# A nanobody against a Parcubacteria DUF1917 protein

The starting design is a nanobody that sits against a DUF1917 domain-containing protein from the Parcubacteria group, using its CDR loops and part of its framework.

Target sequence: MDNDYWTHAQRKKGKYPEHTSHGGKWLVFVGSHNLSRIWNKIKIAVEKGKLGSLAKTSRAEHQSSSNGVICVYTYDWKDRQDVQRIREELRKLGIIRKISYKTDEDTERGIYRANSSEKISKYYE

Starting nanobody: QVQLQESGGGLVQAGGSLRLSCAASAALSNFAGMGWYRQAPGKERAAAAAAYSGGGTYAADSVKGRFTISRDNAKNTVYLQMNSLKPEDTAVYYCAAETAGYDFDDYWGQGTQVTVSS

In silico complex, binder last:
């Protein structure tokens, strides 16, 4: 049975390094009426090997009165060139605004800083 | 419906400068980000520079230190100052803008040609 809360996209072309304990993701928060359009661009880019190996997004039930989120994963934040390359590919898809990058460690701990509107994001660009 | 109008393109010799302008039909505060994309012959369109509503700018590594993006809120206009131009900067330059908030509506100009001769 499909999980109606999450949709995944996986790389289908080329190789990408295996996810390490220093993994992370770019976060794209999108209003419900544009979520499918933006997701489709990102899904195609993942499948064609332009991004990393995985992206996921929230499903339609989260769109009724709230924003969706698209997570675009990177294998290791210490590979800064790859993290920035993936951000640049997202810019090619028309994601102009600043977006946040969070590490898997930050996500697992639920860590944030109370006095920052940006919270505990490793990058905001 | 927002309209973006580019101007300032043309032919320039390597080492020269050009200033591109992008006039928006709406106040710049309506956008989370505005920027310049370029597409060279045979290449994918890619971001060159961007300016954000909260402040700050982005410039691609290939143009850092040479291209500067700026805003004139009173004229609803974004500028791209391009210095030390190189033949590889030859491209069609497009202005793009993205609405503020979560709508992610994007608007694009028609493009302006920049040709840098060696």
């Amino acid at each position: 049975m499909d999980n109606d809360y999450w949709t995944h996209a996986q790389r289908k072309k080329g190789k990408y390094p295996e996810h390490t304990s220093h993994g992370g993701k770019w976060l794209v928060f999108v209003g419900s009426h544009n979520l499918s359009r933006i997701w489709n661009k990102i899904k195609i880019a993942v499948e064609k090997g332009k991004l990393g190996s995985l992206a996921k997004t929230s499903r339609a039930e989260h769109q009724s009165s709230s924003n969706g989120v698209i997570c675009v994963y990177t294998y290791d934040w210490k590979d800064r060139q790859d993290v920035q390359r993936i951000r640049e590919e997202l810019r090619k898809l028309g994601i102009i605004r600043k977006i946040s990058y969070k590490t898997d460690e930050d996500t697992e701990r639920g860590i944030y800083r109370a006095n920052s509107s940006e919270k505990i994001s490793k990058y905001y660009e | 419906q927002v309209q973006l109008q580019e101007s300032g393109g043309g032919l320039v010799q390597a080492g020269g400068s050009l200033r591109l302008s992008c006039a928006a039909s709406a106040a710049l505060s309506n956008f989370a980000g505005m920027g310049w994309y370029r597409q060279a012959p045979g290449k994918e369109r890619a971001a060159a520079a961007a300016a954000y509503s909260g402040g700050g700018t982005y410039a691609a590594d290939s143009v850092k230190g040479r291209f500067t993006i700026s805003r004139d809120n009173a004229k609803n206009t974004v500028y791209l100052q391009m210095n030390s131009l190189k033949p590889e900067d030859t491209a069609v330059y497009y202005c793009a803008a993205e609405t503020a908030g979560y709508d992610f509506d994007d608007y694009w100009g028609q493009g302006t040609q920049v040709t840098v001769s060696s």

Numbering runs sequentially along each chain, without an antibody scheme. CDR3 lies across the target's Val28 to Ile38 stretch and its Gly94 to Lys98 loop, where Arg97 also meets CDR1 and CDR2. The framework and CDR2 rest on the target helix bearing Glu88 and Arg91.

All structures and effects here are a model's predictions, plausible but untested by experiment. Each mutant is made from, and compared with, the baseline, the best design so far.

## Aromatic residues of CDR2 and CDR3

The binder is altered by changing tyrosine 58 to arginine in CDR2 and phenylalanine 104 to leucine in CDR3. Its predicted grip loosens greatly. In the baseline, Tyr58 hydrogen-bonds to target Glu88 and lies against Arg91, while Phe104 sits among the target's hydrophobic Val28, Val30, Ile38 and Ile95. The mutant cannot be placed reliably, and neither edit can be singled out.

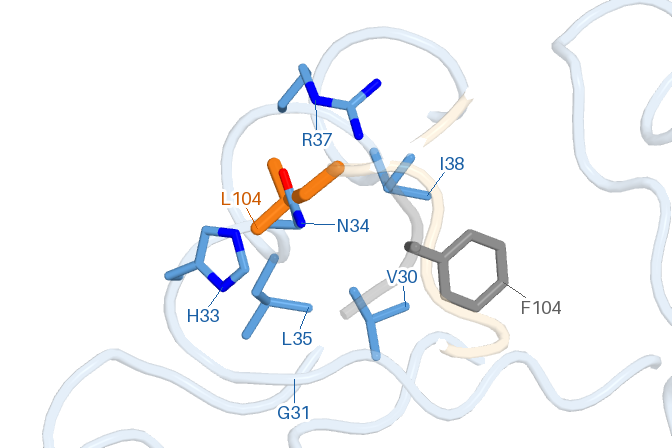
Phenylalanine 104 to leucine, overlaid on the baseline pose near target Val30 and Ile38, with the old side chain gray, the new one orange and target residues blue. Dashes in these pictures mark polar contacts in a single prediction; the text follows the consensus of the predictions, so the two can differ.

Following alanine 32 to glycine in CDR1 and tyrosine 52 to arginine in CDR2, predicted binding is sharply reduced. Both original residues touch target Arg97, and Tyr52 also reaches Lys98. No dependable pose emerges, but these basic neighbours could well repel an arginine.

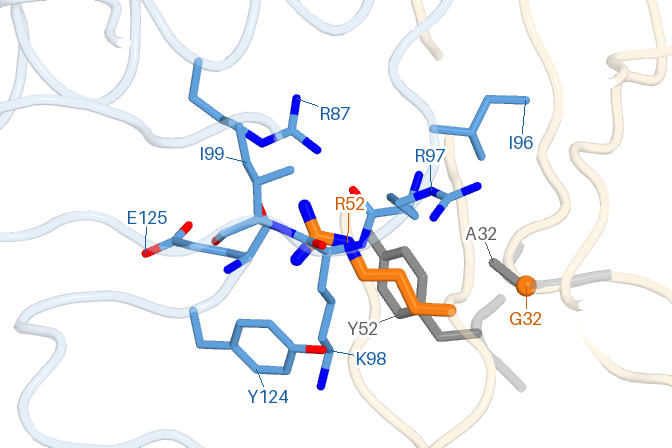
Tyrosine 52 to arginine and alanine 32 to glycine, overlaid on the baseline pose near target Arg97 and Lys98.

With glycine 101 and phenylalanine 104 both changed to tyrosine in CDR3, predicted binding goes down. Binder positions 99 and 101 lose their backbone hydrogen bonds to target Arg97. Tyr104 keeps target Val30 and gains Phe29 but leaves Ile38 and Ile95, perhaps because its hydroxyl suits that greasy patch poorly.

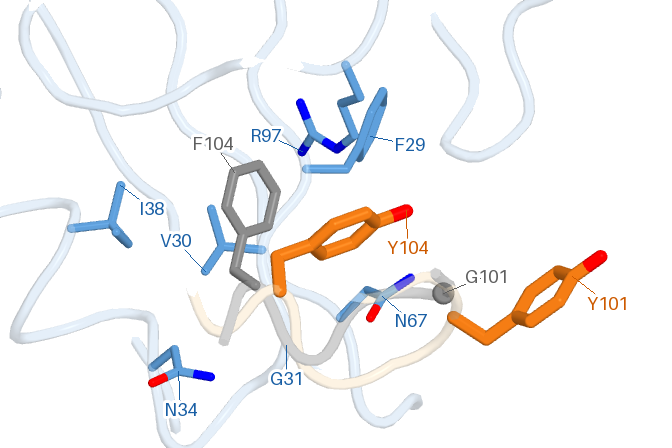
Phenylalanine 104 and glycine 101 to tyrosine, with target Phe29, Val30 and Arg97.

## CDR3 along the target's loops

Changing glutamate 98 to glutamine and tyrosine 102 to proline, both in CDR3, tightens the modelled grip. Gln98 gives up a salt bridge to target Arg97 but keeps hydrogen bonds to the Ile96 and Arg97 backbone and adds Gly94, plausibly because an amide can donate to a backbone carbonyl. Pro102 loses the tyrosine's contact with target Phe29 and Asn67 while preserving the backbone bond to Gly31. Both edits enter the baseline.

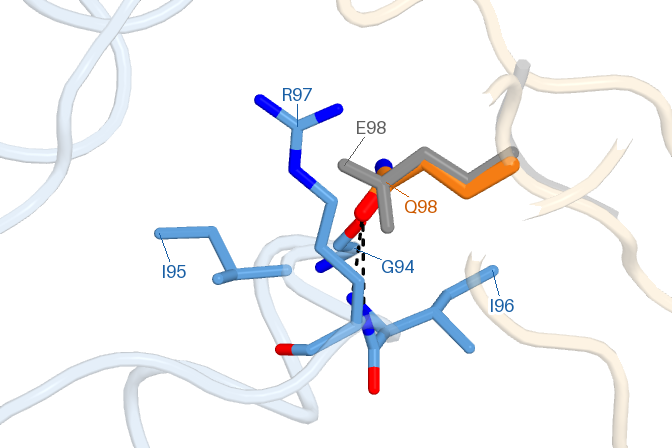
Glutamate 98 to glutamine, with target Gly94 through Arg97.

After tyrosine 52 to aspartate, proline 102 to arginine and phenylalanine 104 to leucine, expected binding is reduced. Asp52 retains target Lys98 but loses Arg97. Arg102 trades the backbone bond to target Gly31 for one to Arg97, and Leu104 touches Ile38 and Ile95 while bonding to the Phe29 backbone. Framework contacts rearrange too, so the cause may be spread across the interface.

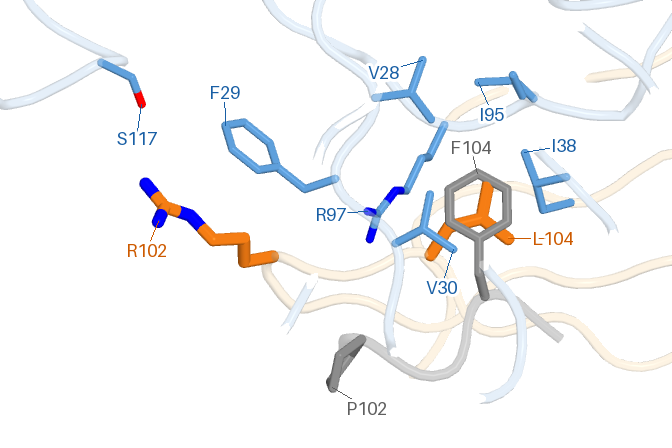
Phenylalanine 104 to leucine and proline 102 to arginine, with target Phe29, Ile38 and Arg97.

With serine 53 to proline in CDR2, plus threonine 99 to glycine and phenylalanine 104 to leucine in CDR3, predicted binding goes up. Position 53 makes no lasting contact either way, and Gly99 keeps the backbone bond to target Arg97. The smaller Leu104 still fits against target Val30, Ile38 and Arg97, while binder Tyr52 gains a hydrogen bond to Arg91. Since this leucine also appears in weaker mutants, its value may depend on the surrounding loop. All three edits are carried forward.

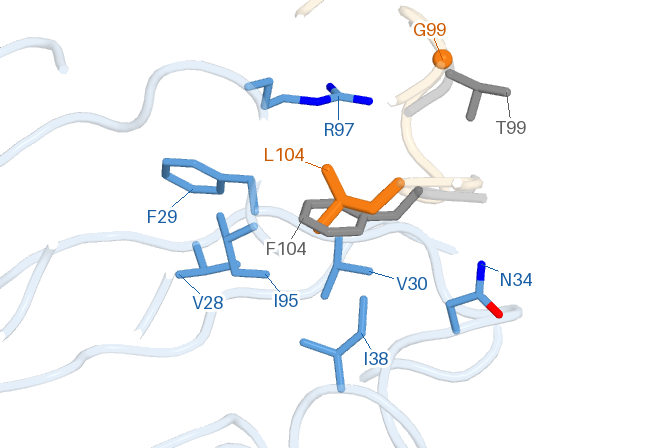
Phenylalanine 104 to leucine and threonine 99 to glycine, with target Val30, Ile38 and Arg97.

The binder next takes alanine 32 to threonine and, in CDR3, aspartate 103 to valine. Its computed grip is much looser. In the baseline, Ala32 touches target Arg97 and the Asp103 backbone bonds to target Asn34. Branched side chains might crowd these spots, though there is no trustworthy pose to check.

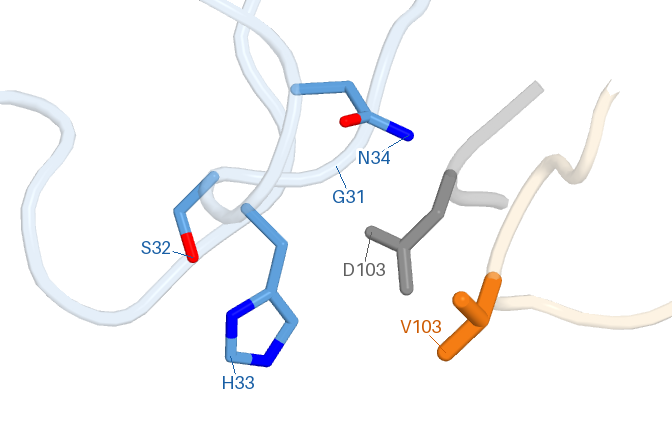
Aspartate 103 to valine, overlaid on the baseline pose near target His33 and Asn34.

Following glutamine 98 to leucine and leucine 104 back to phenylalanine, predicted binding is greatly reduced. Leu98 touches target Ile96 and Arg97, but its side chain cannot hydrogen-bond to their backbone. The pose shifts, Phe104 lands on target Phe29 and Asn67, and framework Glu44 loses its salt bridge to target Lys50.

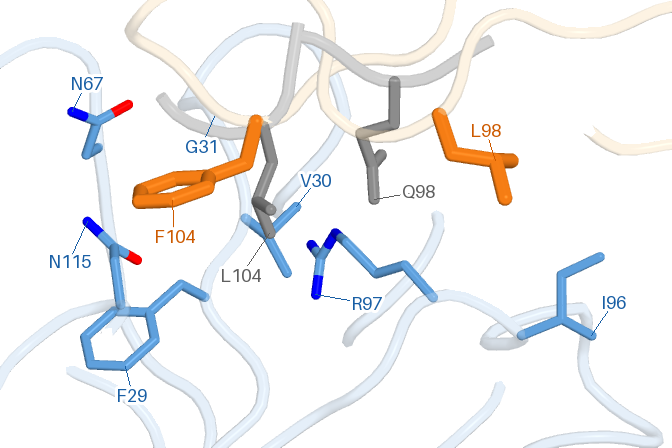
Leucine 104 to phenylalanine and glutamine 98 to leucine near target Phe29, Asn67 and Ile96, with the old binder overlaid on the new pose.

## Around target Arg91 and Arg97

With tyrosine 58 to histidine, glutamine 98 to leucine and glycine 101 to glutamate, expected binding falls steeply. The mutant finds no convincing pose. Losing the amide at 98 is again a suspect, as is adding a side chain at 101, where the baseline's backbone bonds to target Arg97.

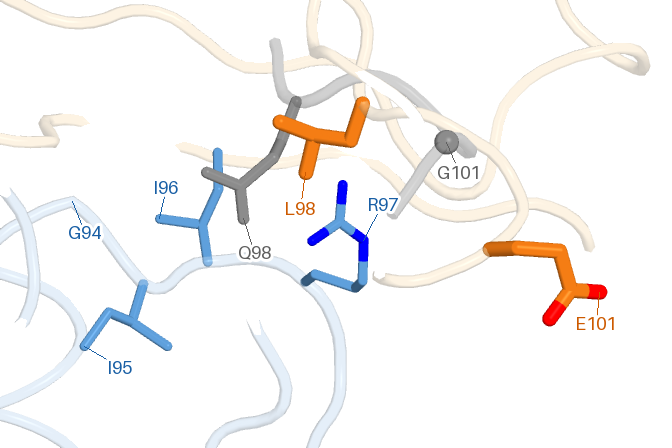
Glutamine 98 to leucine and glycine 101 to glutamate, with target Gly94 through Arg97.

Changing tyrosine 58 to isoleucine and, late in CDR3, aspartate 106 to glutamate loosens the predicted grip considerably. Ile58 stays against target Arg91 but loses Glu88. Where Asp106 only grazes target Arg37, Glu106 forms salt bridges with Arg37 and Lys41. Such pairs often earn little when exposed to water, and may not repay the loss at 58.

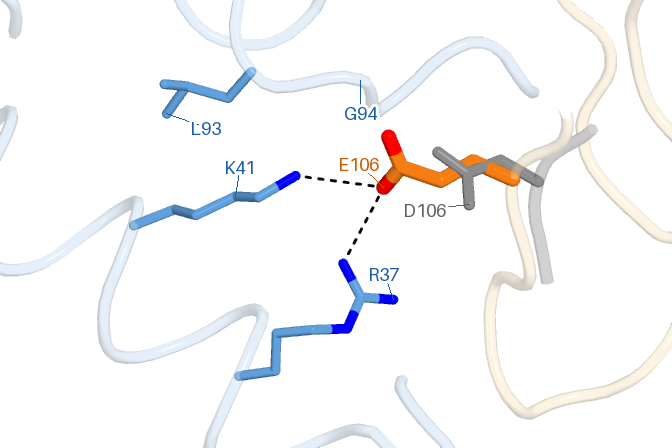
Aspartate 106 to glutamate, with target Arg37 and Lys41.

After glutamine 98 to leucine and glycine 101 to aspartate, modelled binding is much reduced. No reliable pose is found. Every mutant carrying Leu98 fares badly, which suggests that the glutamine's bonds to the target backbone matter, although that edit is never tested alone.

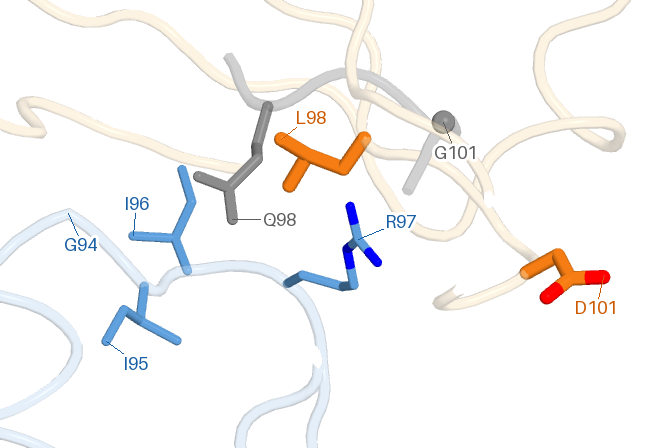
Glutamine 98 to leucine and glycine 101 to aspartate, with target Gly94 through Arg97.

With alanine 32 to threonine and leucine 104 to isoleucine, predicted binding drops a long way. Thr32 hardly reaches target Arg97, and Ile104 leaves Val30 and Ile38 for Phe29. Binder Gly99 and Gly101 lose their backbone bonds to Arg97, so branching close to the main chain may disturb how the loops sit.

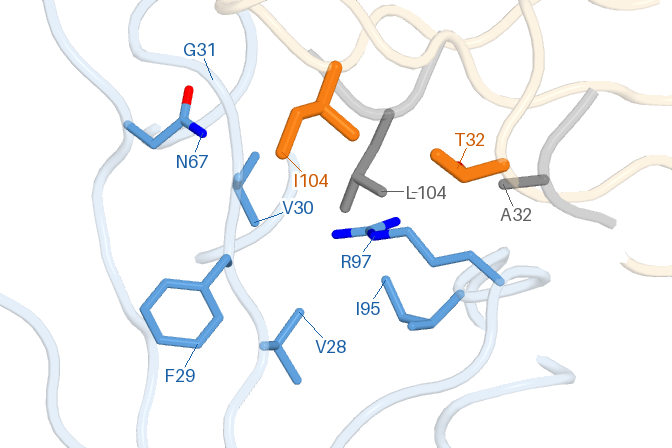
Leucine 104 to isoleucine and alanine 32 to threonine, with target Phe29, Val30 and Arg97.

The binder is altered by tyrosine 52 to glycine and, at the base of CDR3, alanine 97 to leucine. Its expected grip weakens severely. Glycine removes the ring lying on target Arg97 and Lys98 and the bond to Arg91, while leucine adds bulk where binder Ala97 just brushes target Ile96. Without a credible pose, either could be responsible.

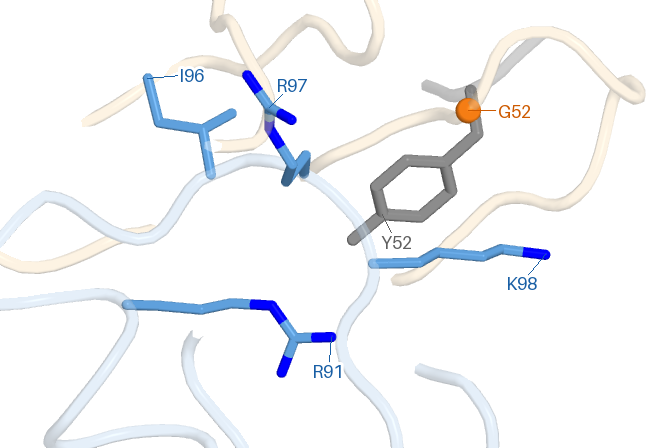
Tyrosine 52 to glycine, overlaid on the baseline pose near target Arg91, Arg97 and Lys98.

Following tyrosine 52 to aspartate and leucine 104 to glutamate, computed binding is heavily reduced. The pose is uncertain, but a charge probably sits badly against target Val30 and Ile38, and aspartate lacks the broad face that Tyr52 offers target Arg97.

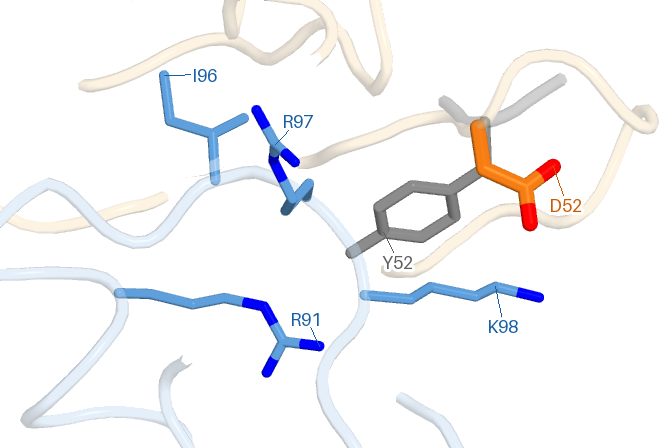
Tyrosine 52 to aspartate, overlaid on the baseline pose near target Arg97 and Lys98.

## The Glu88 helix and the base of CDR3

With tyrosine 58 to histidine and aspartate 106 to leucine, predicted binding rises. His58 keeps a ring against target Arg91 and hydrogen-bonds to both it and Glu88, although binder Tyr52 loses its own bond to Arg91. Leu106 exchanges a glancing contact with target Arg37 for packing against Gly94 and Ile96. Either the polar bonds or the added hydrophobic contact could explain the gain, and both edits join the baseline.

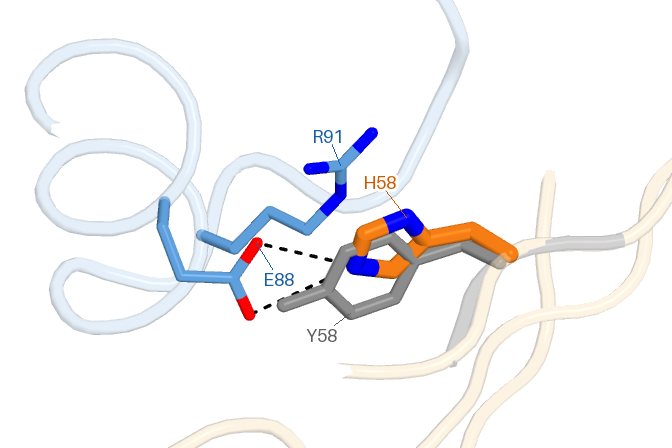
Tyrosine 58 to histidine, with target Glu88 and Arg91.

Changing the binder's alanine 97 to histidine and leucine 106 to arginine greatly loosens its modelled grip. The nanobody adopts a different pose, with Arg106 paired to target Asp4 and His97 skimming Ile111. Large polar residues may be unwelcome beside target Ile96.

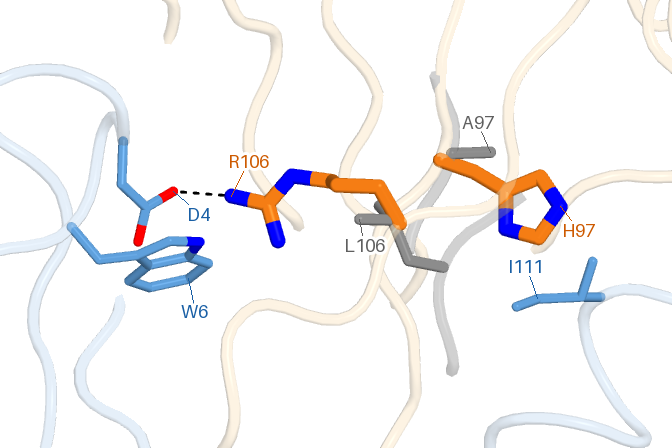
Leucine 106 to arginine and alanine 97 to histidine near target Asp4, Trp6 and Ile111, with the old binder overlaid on the new pose.

## The whole interface

The best design carries Pro53, His58, Gln98, Gly99, Pro102, Leu104 and Leu106. It is predicted to bind far better than the start, with a confidently modelled interface.

Final nanobody: QVQLQESGGGLVQAGGSLRLSCAASAALSNFAGMGWYRQAPGKERAAAAAAYPGGGTHAADSVKGRFTISRDNAKNTVYLQMNSLKPEDTAVYYCAAQGAGPDLDLYWGQGTQVTVSS

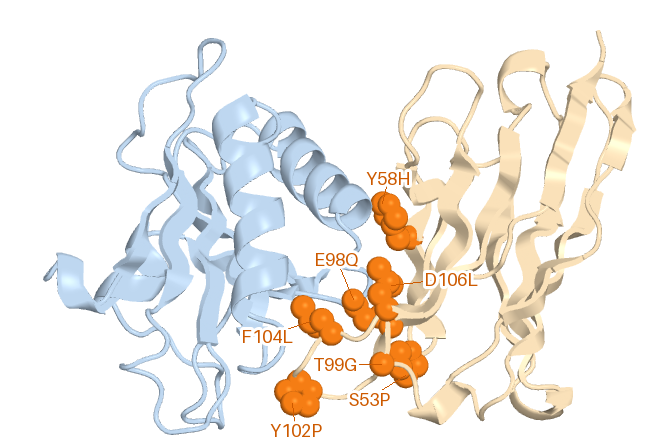
The final complex, with the target pale blue, the binder pale orange and side chains that differ from the start as orange spheres.

Since edits always come in groups, the preferences at single positions are inferences. The predictions favor a CDR3 that hydrogen-bonds along the target's loops, with glutamine at 98 reaching the backbone around Ile96, glycines at 99 and 101 meeting Arg97, and proline at 102 holding Gly31. They favor leucine at 104 against target Val30 and Ile38, and at 106 against Gly94 and Ile96. Outside CDR3, they favor a small alanine at 32 and an aromatic tyrosine at 52 beside target Arg97, and a hydrogen-bonding ring at 58 for Glu88 and Arg91.

They disfavor removing the ring at 52 or 58, leucine at 98, a side chain at 101, threonine at 32, and a polar or beta-branched residue at 104. Although the site is rich in arginine and lysine, every mutant that introduces an acidic residue is predicted to bind worse, so close packing and backbone hydrogen bonds look more useful here than charge matching.